# Nanobody variants against a Streptomyces DNA-binding protein

The target is a DNA-binding protein from Streptomyces, and the binder is a 122-residue nanobody.

Target sequence: MHDQRRSQLLRGVLDLCLLALIGERPRYGYEFVEALTESGLDLVSEGSIYPLLARMERGGLVDSYRAPSAAGGAPRKYYRLTDAGAAELAAGRATWGTFTVAVTRTLEGQGGAQNSDAGDTGARHDTAGDQ

Starting nanobody: QLQLVESGGGLVQPGGSLRLSCAASGFTISSSVMAWVRQPHGKGLEYIATIMPGGNDTWYSDSVKGRFTISRDNAKNTLYLQMNSLKPEDTAMYYCAKTKDNYGPNGDDDYKGQGTQVTVSS

A model of the two together, with the target as the first chain:
Amino acid sequence: MHDQRRSQLLRGVLDLCLLALIGERPRYGYEFVEALTESGLDLVSEGSIYPLLARMERGGLVDSYRAPSAAGGAPRKYYRLTDAGAAELAAGRATWGTFTVAVTRTLEGQGGAQNSDAGDTGARHDTAGDQ
Amino acid sequence: QLQLVESGGGLVQPGGSLRLSCAASGFTISSSVMAWVRQPHGKGLEYIATIMPGGNDTWYSDSVKGRFTISRDNAKNTLYLQMNSLKPEDTAMYYCAKTKDNYGPNGDDDYKGQGTQVTVSS
């Protein structure tokens, strides 16, 4: 079944996921689809991957080379990180980390559900009252 | 359903030119890695040209580099191979292929059409 909610979330982070996969080792097109599927992000086709790879290559975040395949056929186009790509991956990981914490707090810490912490109310007010 | 129909083959003298066409249906060629593959009589398949999605990123085998040009017309969903300076060694059945960018252990999951014969003979 298609999961439209998962697809919407993935569109926001797919570039970061591709950079992370390339950062593990150089990869060619289908290996991204395989790795994402194995990780449970199976909404991505080869057709959606290539425009992103091309954009990252034009932007200097990755470069590419062709190498023979053990199975034969045409050489495969592999992608690897540049120094700029590695820096972007590191920055993207940091941003994602703080973003996901904030989102998780919002989803779990709704105001109507927090009254069960009655004994902890004073501590929060003291912190907010410190001027 | 996926279909690839090659055309434009024929008999030509050495030094001549031909342009092969491949009409695709059932998928969008602009989203796929496309290839031309040839098979001389009694011999194996040789991949001779590929084109990546998005247009200008091409690869050619050493046997055809500088003489053949792969291109596509996305509006017509059609792949082309311009063949110049043809040699007797270019005589083969020519196939258009939609390649998976995965040449895993089995290597043989490309979809090919029925082919078009090119014969270069004086």

The target site spans helices (including Tyr30, Glu46, Tyr50 and Pro51), strands (Arg66, Arg76, Lys77) and loops (Tyr28 and the stretch from Ser69 to Pro75). Numbering is sequential along each chain and follows no antibody scheme. All structures and outcomes here are computed predictions, not measurements.

In the starting design, which is the first lead, binder Met52 and Pro53 rest against target Tyr50. Binder Asp57 forms salt bridges with target Arg66 and Lys77, while binder Tyr47 and Trp59 meet the loop around target Ala74.

## 1. Thr58Ala + Asn102Asp

Binder Thr58 only grazes target Arg66, as binder Asn102 does target Tyr30. The pair seems binding-neutral in the prediction, and the lead stays.

Ala58 still grazes Arg66, and Asp102 brushes target Glu46 and Tyr50. Contacts this faint probably contribute little.

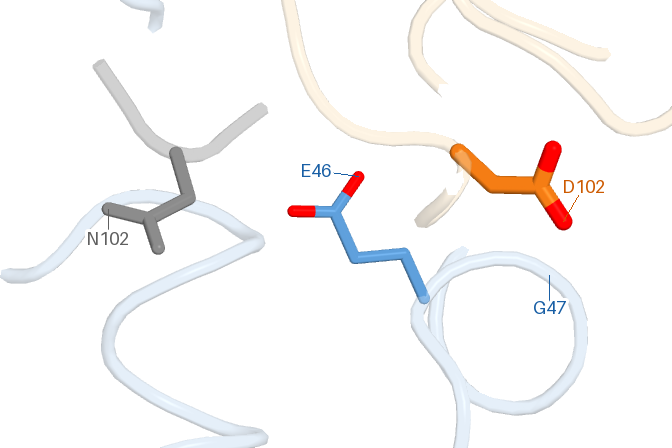
Asn102Asp near target Glu46 and Gly47, with the old side chain overlaid in gray, the new one orange and target residues blue. Here and below, any dashes link polar atoms that lie close in one sampled model; a bond that most other predictions lack is treated as absent in the text.

## 2. Gly55Ser + Lys100Arg

Neither binder residue has a steady target contact. For this variant, predicted affinity rises, and it becomes the current lead.

Ser55 lightly touches target Ala54 and Lys77, Arg100 finds no consistent partner, and binder Asp57 stops packing against Lys77. These contacts do not explain the gain.

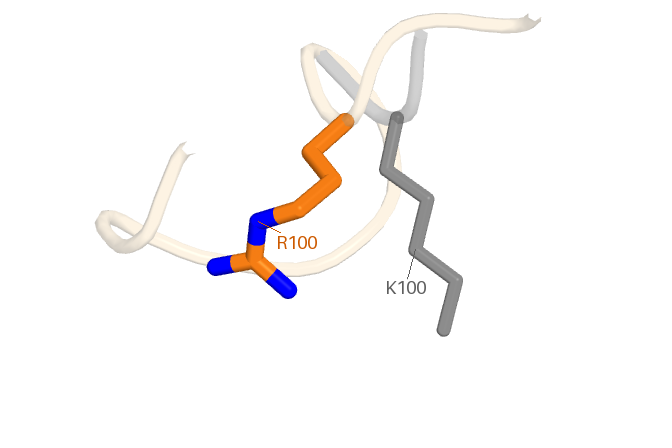
Lys100Arg, with no target residue close enough to draw.

## 3. Trp59Phe

Binder Trp59 lies against target Arg66, Ala74 and Pro75. With phenylalanine installed, the nanobody is predicted to be a far inferior binder, so tryptophan stays.

The variant cannot be placed reliably on the target. The large indole probably spans strand and loop in a way a single ring cannot.

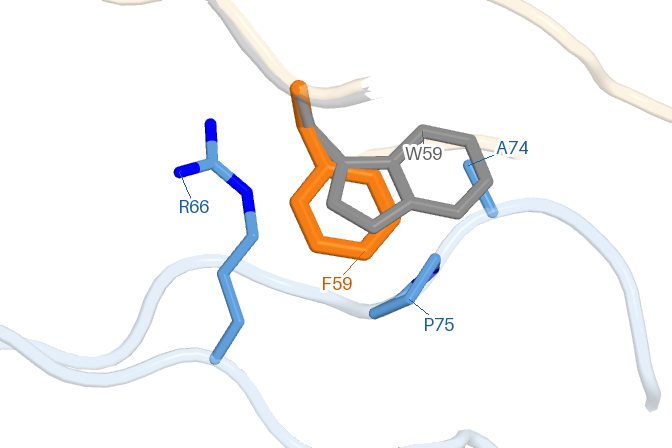
Trp59Phe laid onto the earlier pose, beside target Arg66, Ala74 and Pro75.

## 4. Asp101His + Asn102Ser

In the binder's CDR3 loop, Asp101 skims target Tyr28, Gly29, Tyr30, Tyr50 and Arg76, while Asn102 now hydrogen-bonds to Tyr50. After both substitutions, modelled affinity is about the same, and neither is kept.

His101 has no steady contact, and Ser102 just reaches Arg76. The lost hydrogen bond appears dispensable here.

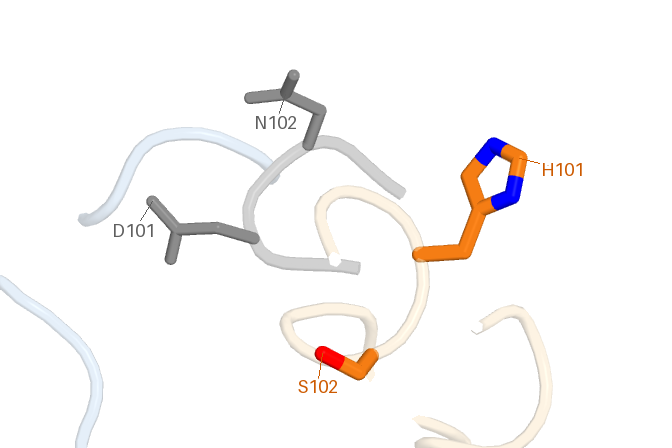
Asp101His + Asn102Ser in overlay, with no target residue close enough to draw.

## 5. Met52Phe + Tyr103Asp

Binder Met52 sits against target Tyr50 and Lys77, and binder Tyr103 hydrogen-bonds to target Glu46. Incorporating the pair is expected to reduce affinity, so the current lead stands.

Phe52 keeps only Lys77 and Asp103 loses steady contact, although binder Arg100 gains packing with target Tyr30. Either the lost Tyr50 contact or an acid replacing the partner of acidic Glu46 could be responsible.

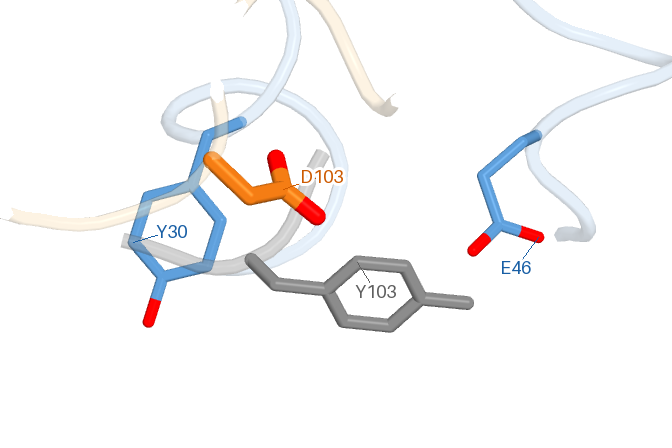
Tyr103Asp with target Tyr30 and Glu46.

## 6. Val33Ser

Binder Val33, in CDR1, presses against target Tyr50. The computed binding outlook is likely negative, and valine stays.

Ser33 makes no lasting contact. A small polar side chain probably lacks the nonpolar surface needed to cover the aromatic ring.

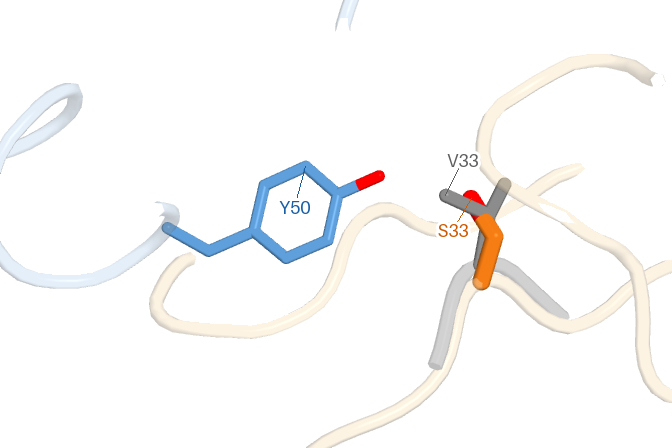
Val33Ser with target Tyr50.

## 7. Trp59Tyr + Asn102Trp

Binder Trp59 covers target Arg66, Ala74 and Pro75, and binder Asn102 hydrogen-bonds to target Tyr50. The pair seems to hurt predicted binding badly and is dropped.

No reliable binding pose emerges. As in variant 3, a single ring at position 59 may be too small, though bulky Trp102 could share the blame.

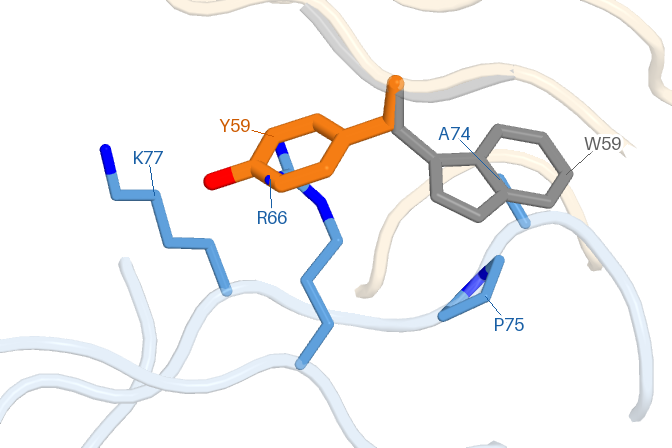
Trp59Tyr laid onto the earlier pose, with target Arg66, Ala74, Pro75 and Lys77.

## 8. Val33Trp + Asp57Asn

Binder Val33 contacts target Tyr50, and binder Asp57 pairs with the positive charges of target Arg66 and Lys77. Relative to the current lead, predicted affinity falls steeply, and the variant is set aside.

Its placement is too uncertain to assign contacts. Tryptophan may crowd Tyr50, and neutral asparagine cannot form salt bridges, but the two effects are not separated.

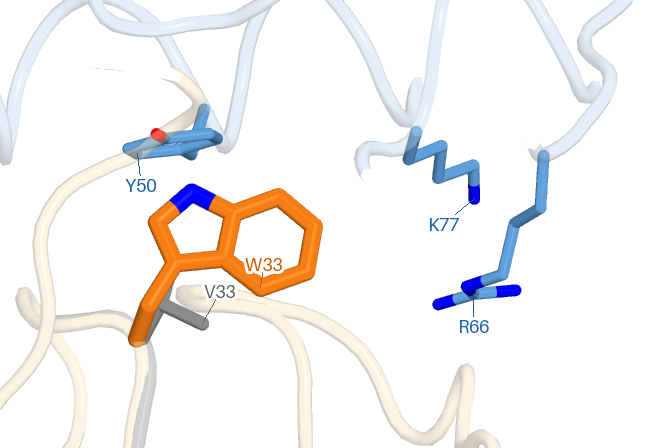
Val33Trp laid onto the earlier pose, with target Tyr50, Arg66 and Lys77.

## 9. Val33Pro + Gly54Phe

Binder Val33 rests on target Tyr50, while binder Gly54 only brushes target Ala54. With both substitutions installed, the nanobody is modelled as a superior binder and becomes the current lead.

Pro33 retains Tyr50, and Phe54 settles against target Tyr50 and Pro51. Binder Arg100 gains packing and a hydrogen bond with target Tyr30, binder Asn102 meets target Tyr28, and binder Tyr47 leaves target Gly73. Covering more nonpolar helix surface plausibly helps, although neither substitution is tested alone.

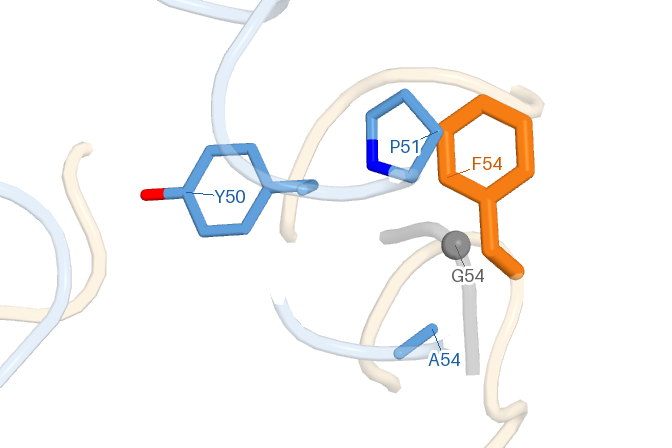
Gly54Phe with target Tyr50, Pro51 and Ala54.

## 10. Arg100Tyr + Asp101Gly

Binder Arg100 now holds target Tyr30 and forms a salt bridge with target Glu46. Binder Asp101 makes only glancing contacts, including target Tyr28 and Arg76. After the substitutions, computed affinity is lower, and the current lead remains.

Tyr100 scarcely reaches Glu46, and Gly101 has no steady partner. The pose shifts, costing binder Asn102 and Tyr103 their backbone hydrogen bonds to target Arg76 and Ala74, respectively. Losing arginine's interactions probably matters, and glycine may also loosen the loop.

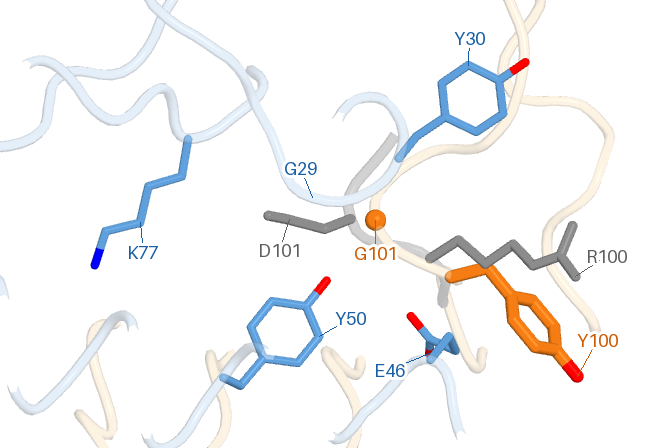
Arg100Tyr + Asp101Gly with target Gly29, Tyr30, Glu46, Tyr50 and Lys77.

## 11. Phe54Tyr

Binder Phe54 lies on target Tyr50 and Pro51. Incorporating tyrosine is not expected to alter affinity appreciably, so phenylalanine stays.

Tyr54 keeps both contacts, suggesting that the ring does the work and the hydroxyl adds little.

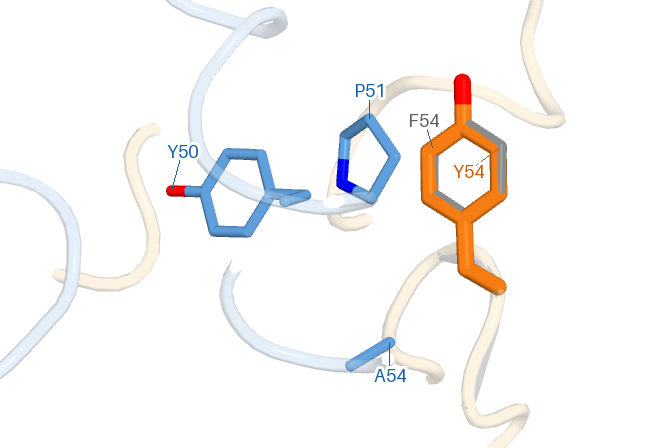
Phe54Tyr with target Tyr50, Pro51 and Ala54.

## 12. Pro33Ala + Pro105Lys

Binder Pro33 contacts target Tyr50, and binder Pro105 nestles against target Ala71, Gly72 and Gly73. The predicted binding outlook is strongly negative, and both prolines stay.

Ala33 loses Tyr50, while Lys105 only skims target Tyr30, Glu34 and Arg76. The pose shifts, and binder Arg100 loses its hold on target Tyr30 and Glu46. Nonpolar packing by either or both prolines may help seat the nanobody.

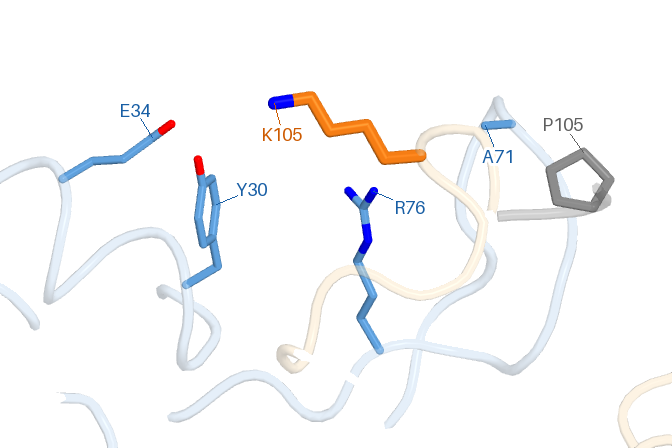
Pro105Lys in overlay, with target Tyr30, Glu34, Ala71 and Arg76.

## 13. Asp101Glu

Binder Asp101 lightly touches target Tyr28, Gly29, Tyr50, Arg76 and Lys77. The substitution seems to help predicted binding, and this variant becomes the current lead.

Glu101 packs against Tyr28, hydrogen-bonds to the backbone of Lys77, and bonds to Arg76 through its own backbone. The extra methylene probably supplies reach that aspartate lacks. Nearby, binder Tyr103 trades its backbone bond with target Ala74 for packing against target Gly73 and Pro75, while binder Asn102 and Pro105 stop packing against target Tyr28 and Gly72, respectively.

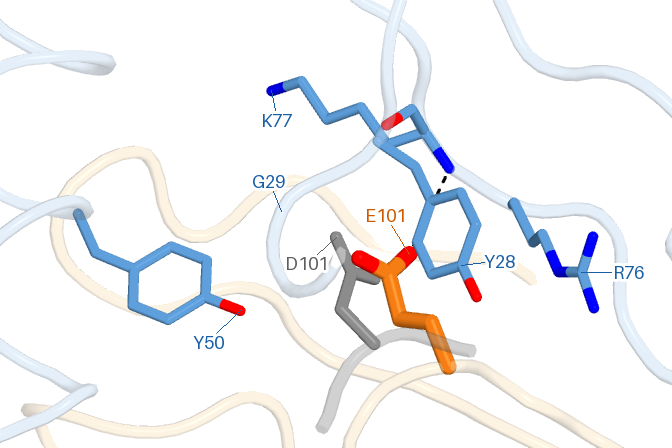
Asp101Glu with target Tyr28, Gly29, Tyr50, Arg76 and Lys77.

## 14. Ser55Arg + Arg100Thr

Binder Ser55 now hydrogen-bonds to target Lys77, and binder Arg100 engages target Tyr30 and Glu46. For this variant, modelled affinity falls sharply, and the current lead is retained.

Arg55 finds no stable contact, perhaps because Lys77 is also positive. Thr100 still packs against Tyr30 and Glu46, but without the hydrogen bond or salt bridge. Binder Asn102 exchanges its bond to target Arg76 for bonds to target Tyr28 and Tyr30, which apparently do not compensate.

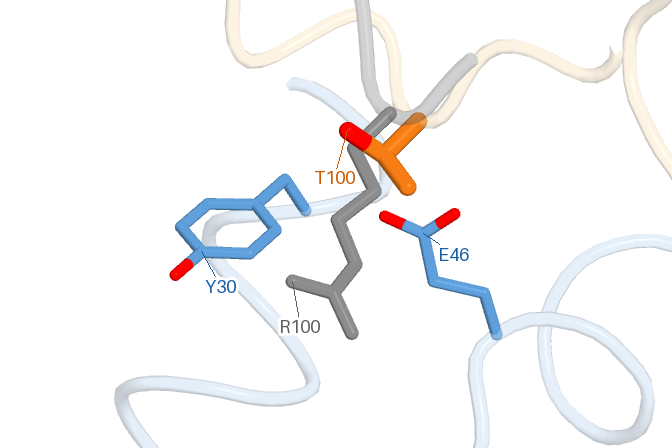
Arg100Thr with target Tyr30 and Glu46.

## 15. Ser55Thr + Arg100Tyr

Again, binder Ser55 starts out bonded to target Lys77, and binder Arg100 to target Tyr30 and Glu46. With this pair installed, the nanobody is predicted to be a much poorer binder, so neither substitution is kept.

Thr55 rests on target Ala54, Tyr100 lies against Tyr30 and Glu46, and binder Tyr103 loses target Pro75. Packing seems a poor replacement for the lost polar bonds, though each position's share is unresolved.

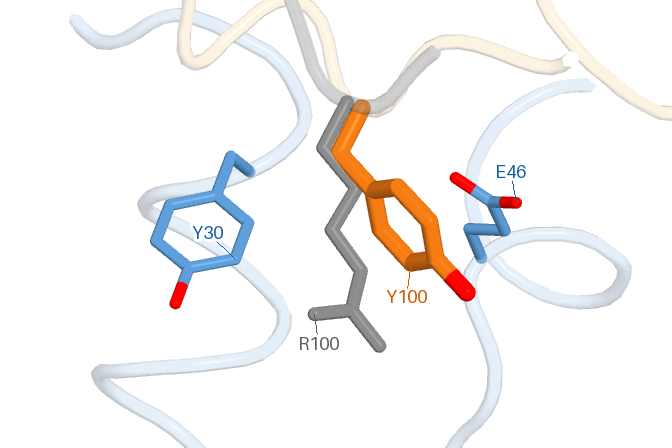
Arg100Tyr with target Tyr30 and Glu46.

## What this target wants from a binder

The best design is variant 13, predicted to bind far better than the start, with a confidently modelled interface. It carries Val33Pro + Gly54Phe + Gly55Ser + Lys100Arg + Asp101Glu.

Final nanobody: QLQLVESGGGLVQPGGSLRLSCAASGFTISSSPMAWVRQPHGKGLEYIATIMPFSNDTWYSDSVKGRFTISRDNAKNTLYLQMNSLKPEDTAMYYCAKTRENYGPNGDDDYKGQGTQVTVSS

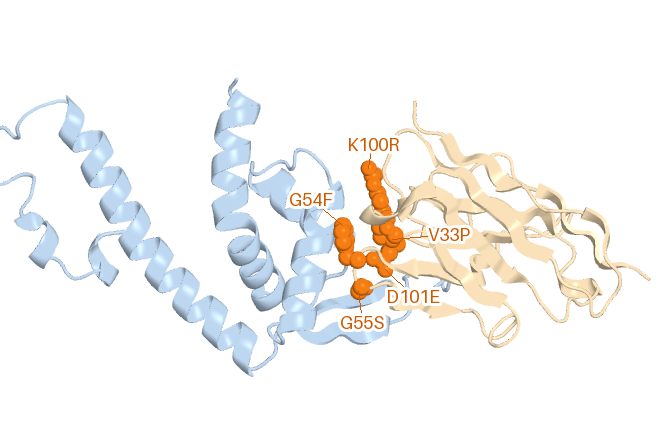
The whole final complex, with the target pale blue, the binder pale orange and side chains that differ from the start as orange spheres.

Around target Tyr50, the predictions favor a nonpolar binder cluster: compact proline or valine at 33, Met52, Pro53, and phenylalanine or tyrosine at 54. Along the target's Ser69 to Pro75 loop, they favor packing by binder Tyr103, Pro105 and especially Trp59, whose importance is tested in isolation.

At the charged patches, they favor complementary partners with enough reach. Binder Asp57 pairs with target Arg66 and Lys77, binder Ser55 bonds to Lys77, binder Glu101 reaches that lysine's backbone, and binder Arg100 engages target Glu46 and Tyr30. Of these, only Glu101 is tested alone. Binder positions 58 and 102 appear to tolerate modest changes.

The predictions disfavor a smaller ring at 59 and serine at 33. On the less certain evidence of paired substitutions, they also disfavor alanine or tryptophan at 33, removing the charge at 57 or 100, and adding charge at 55, 103 or 105.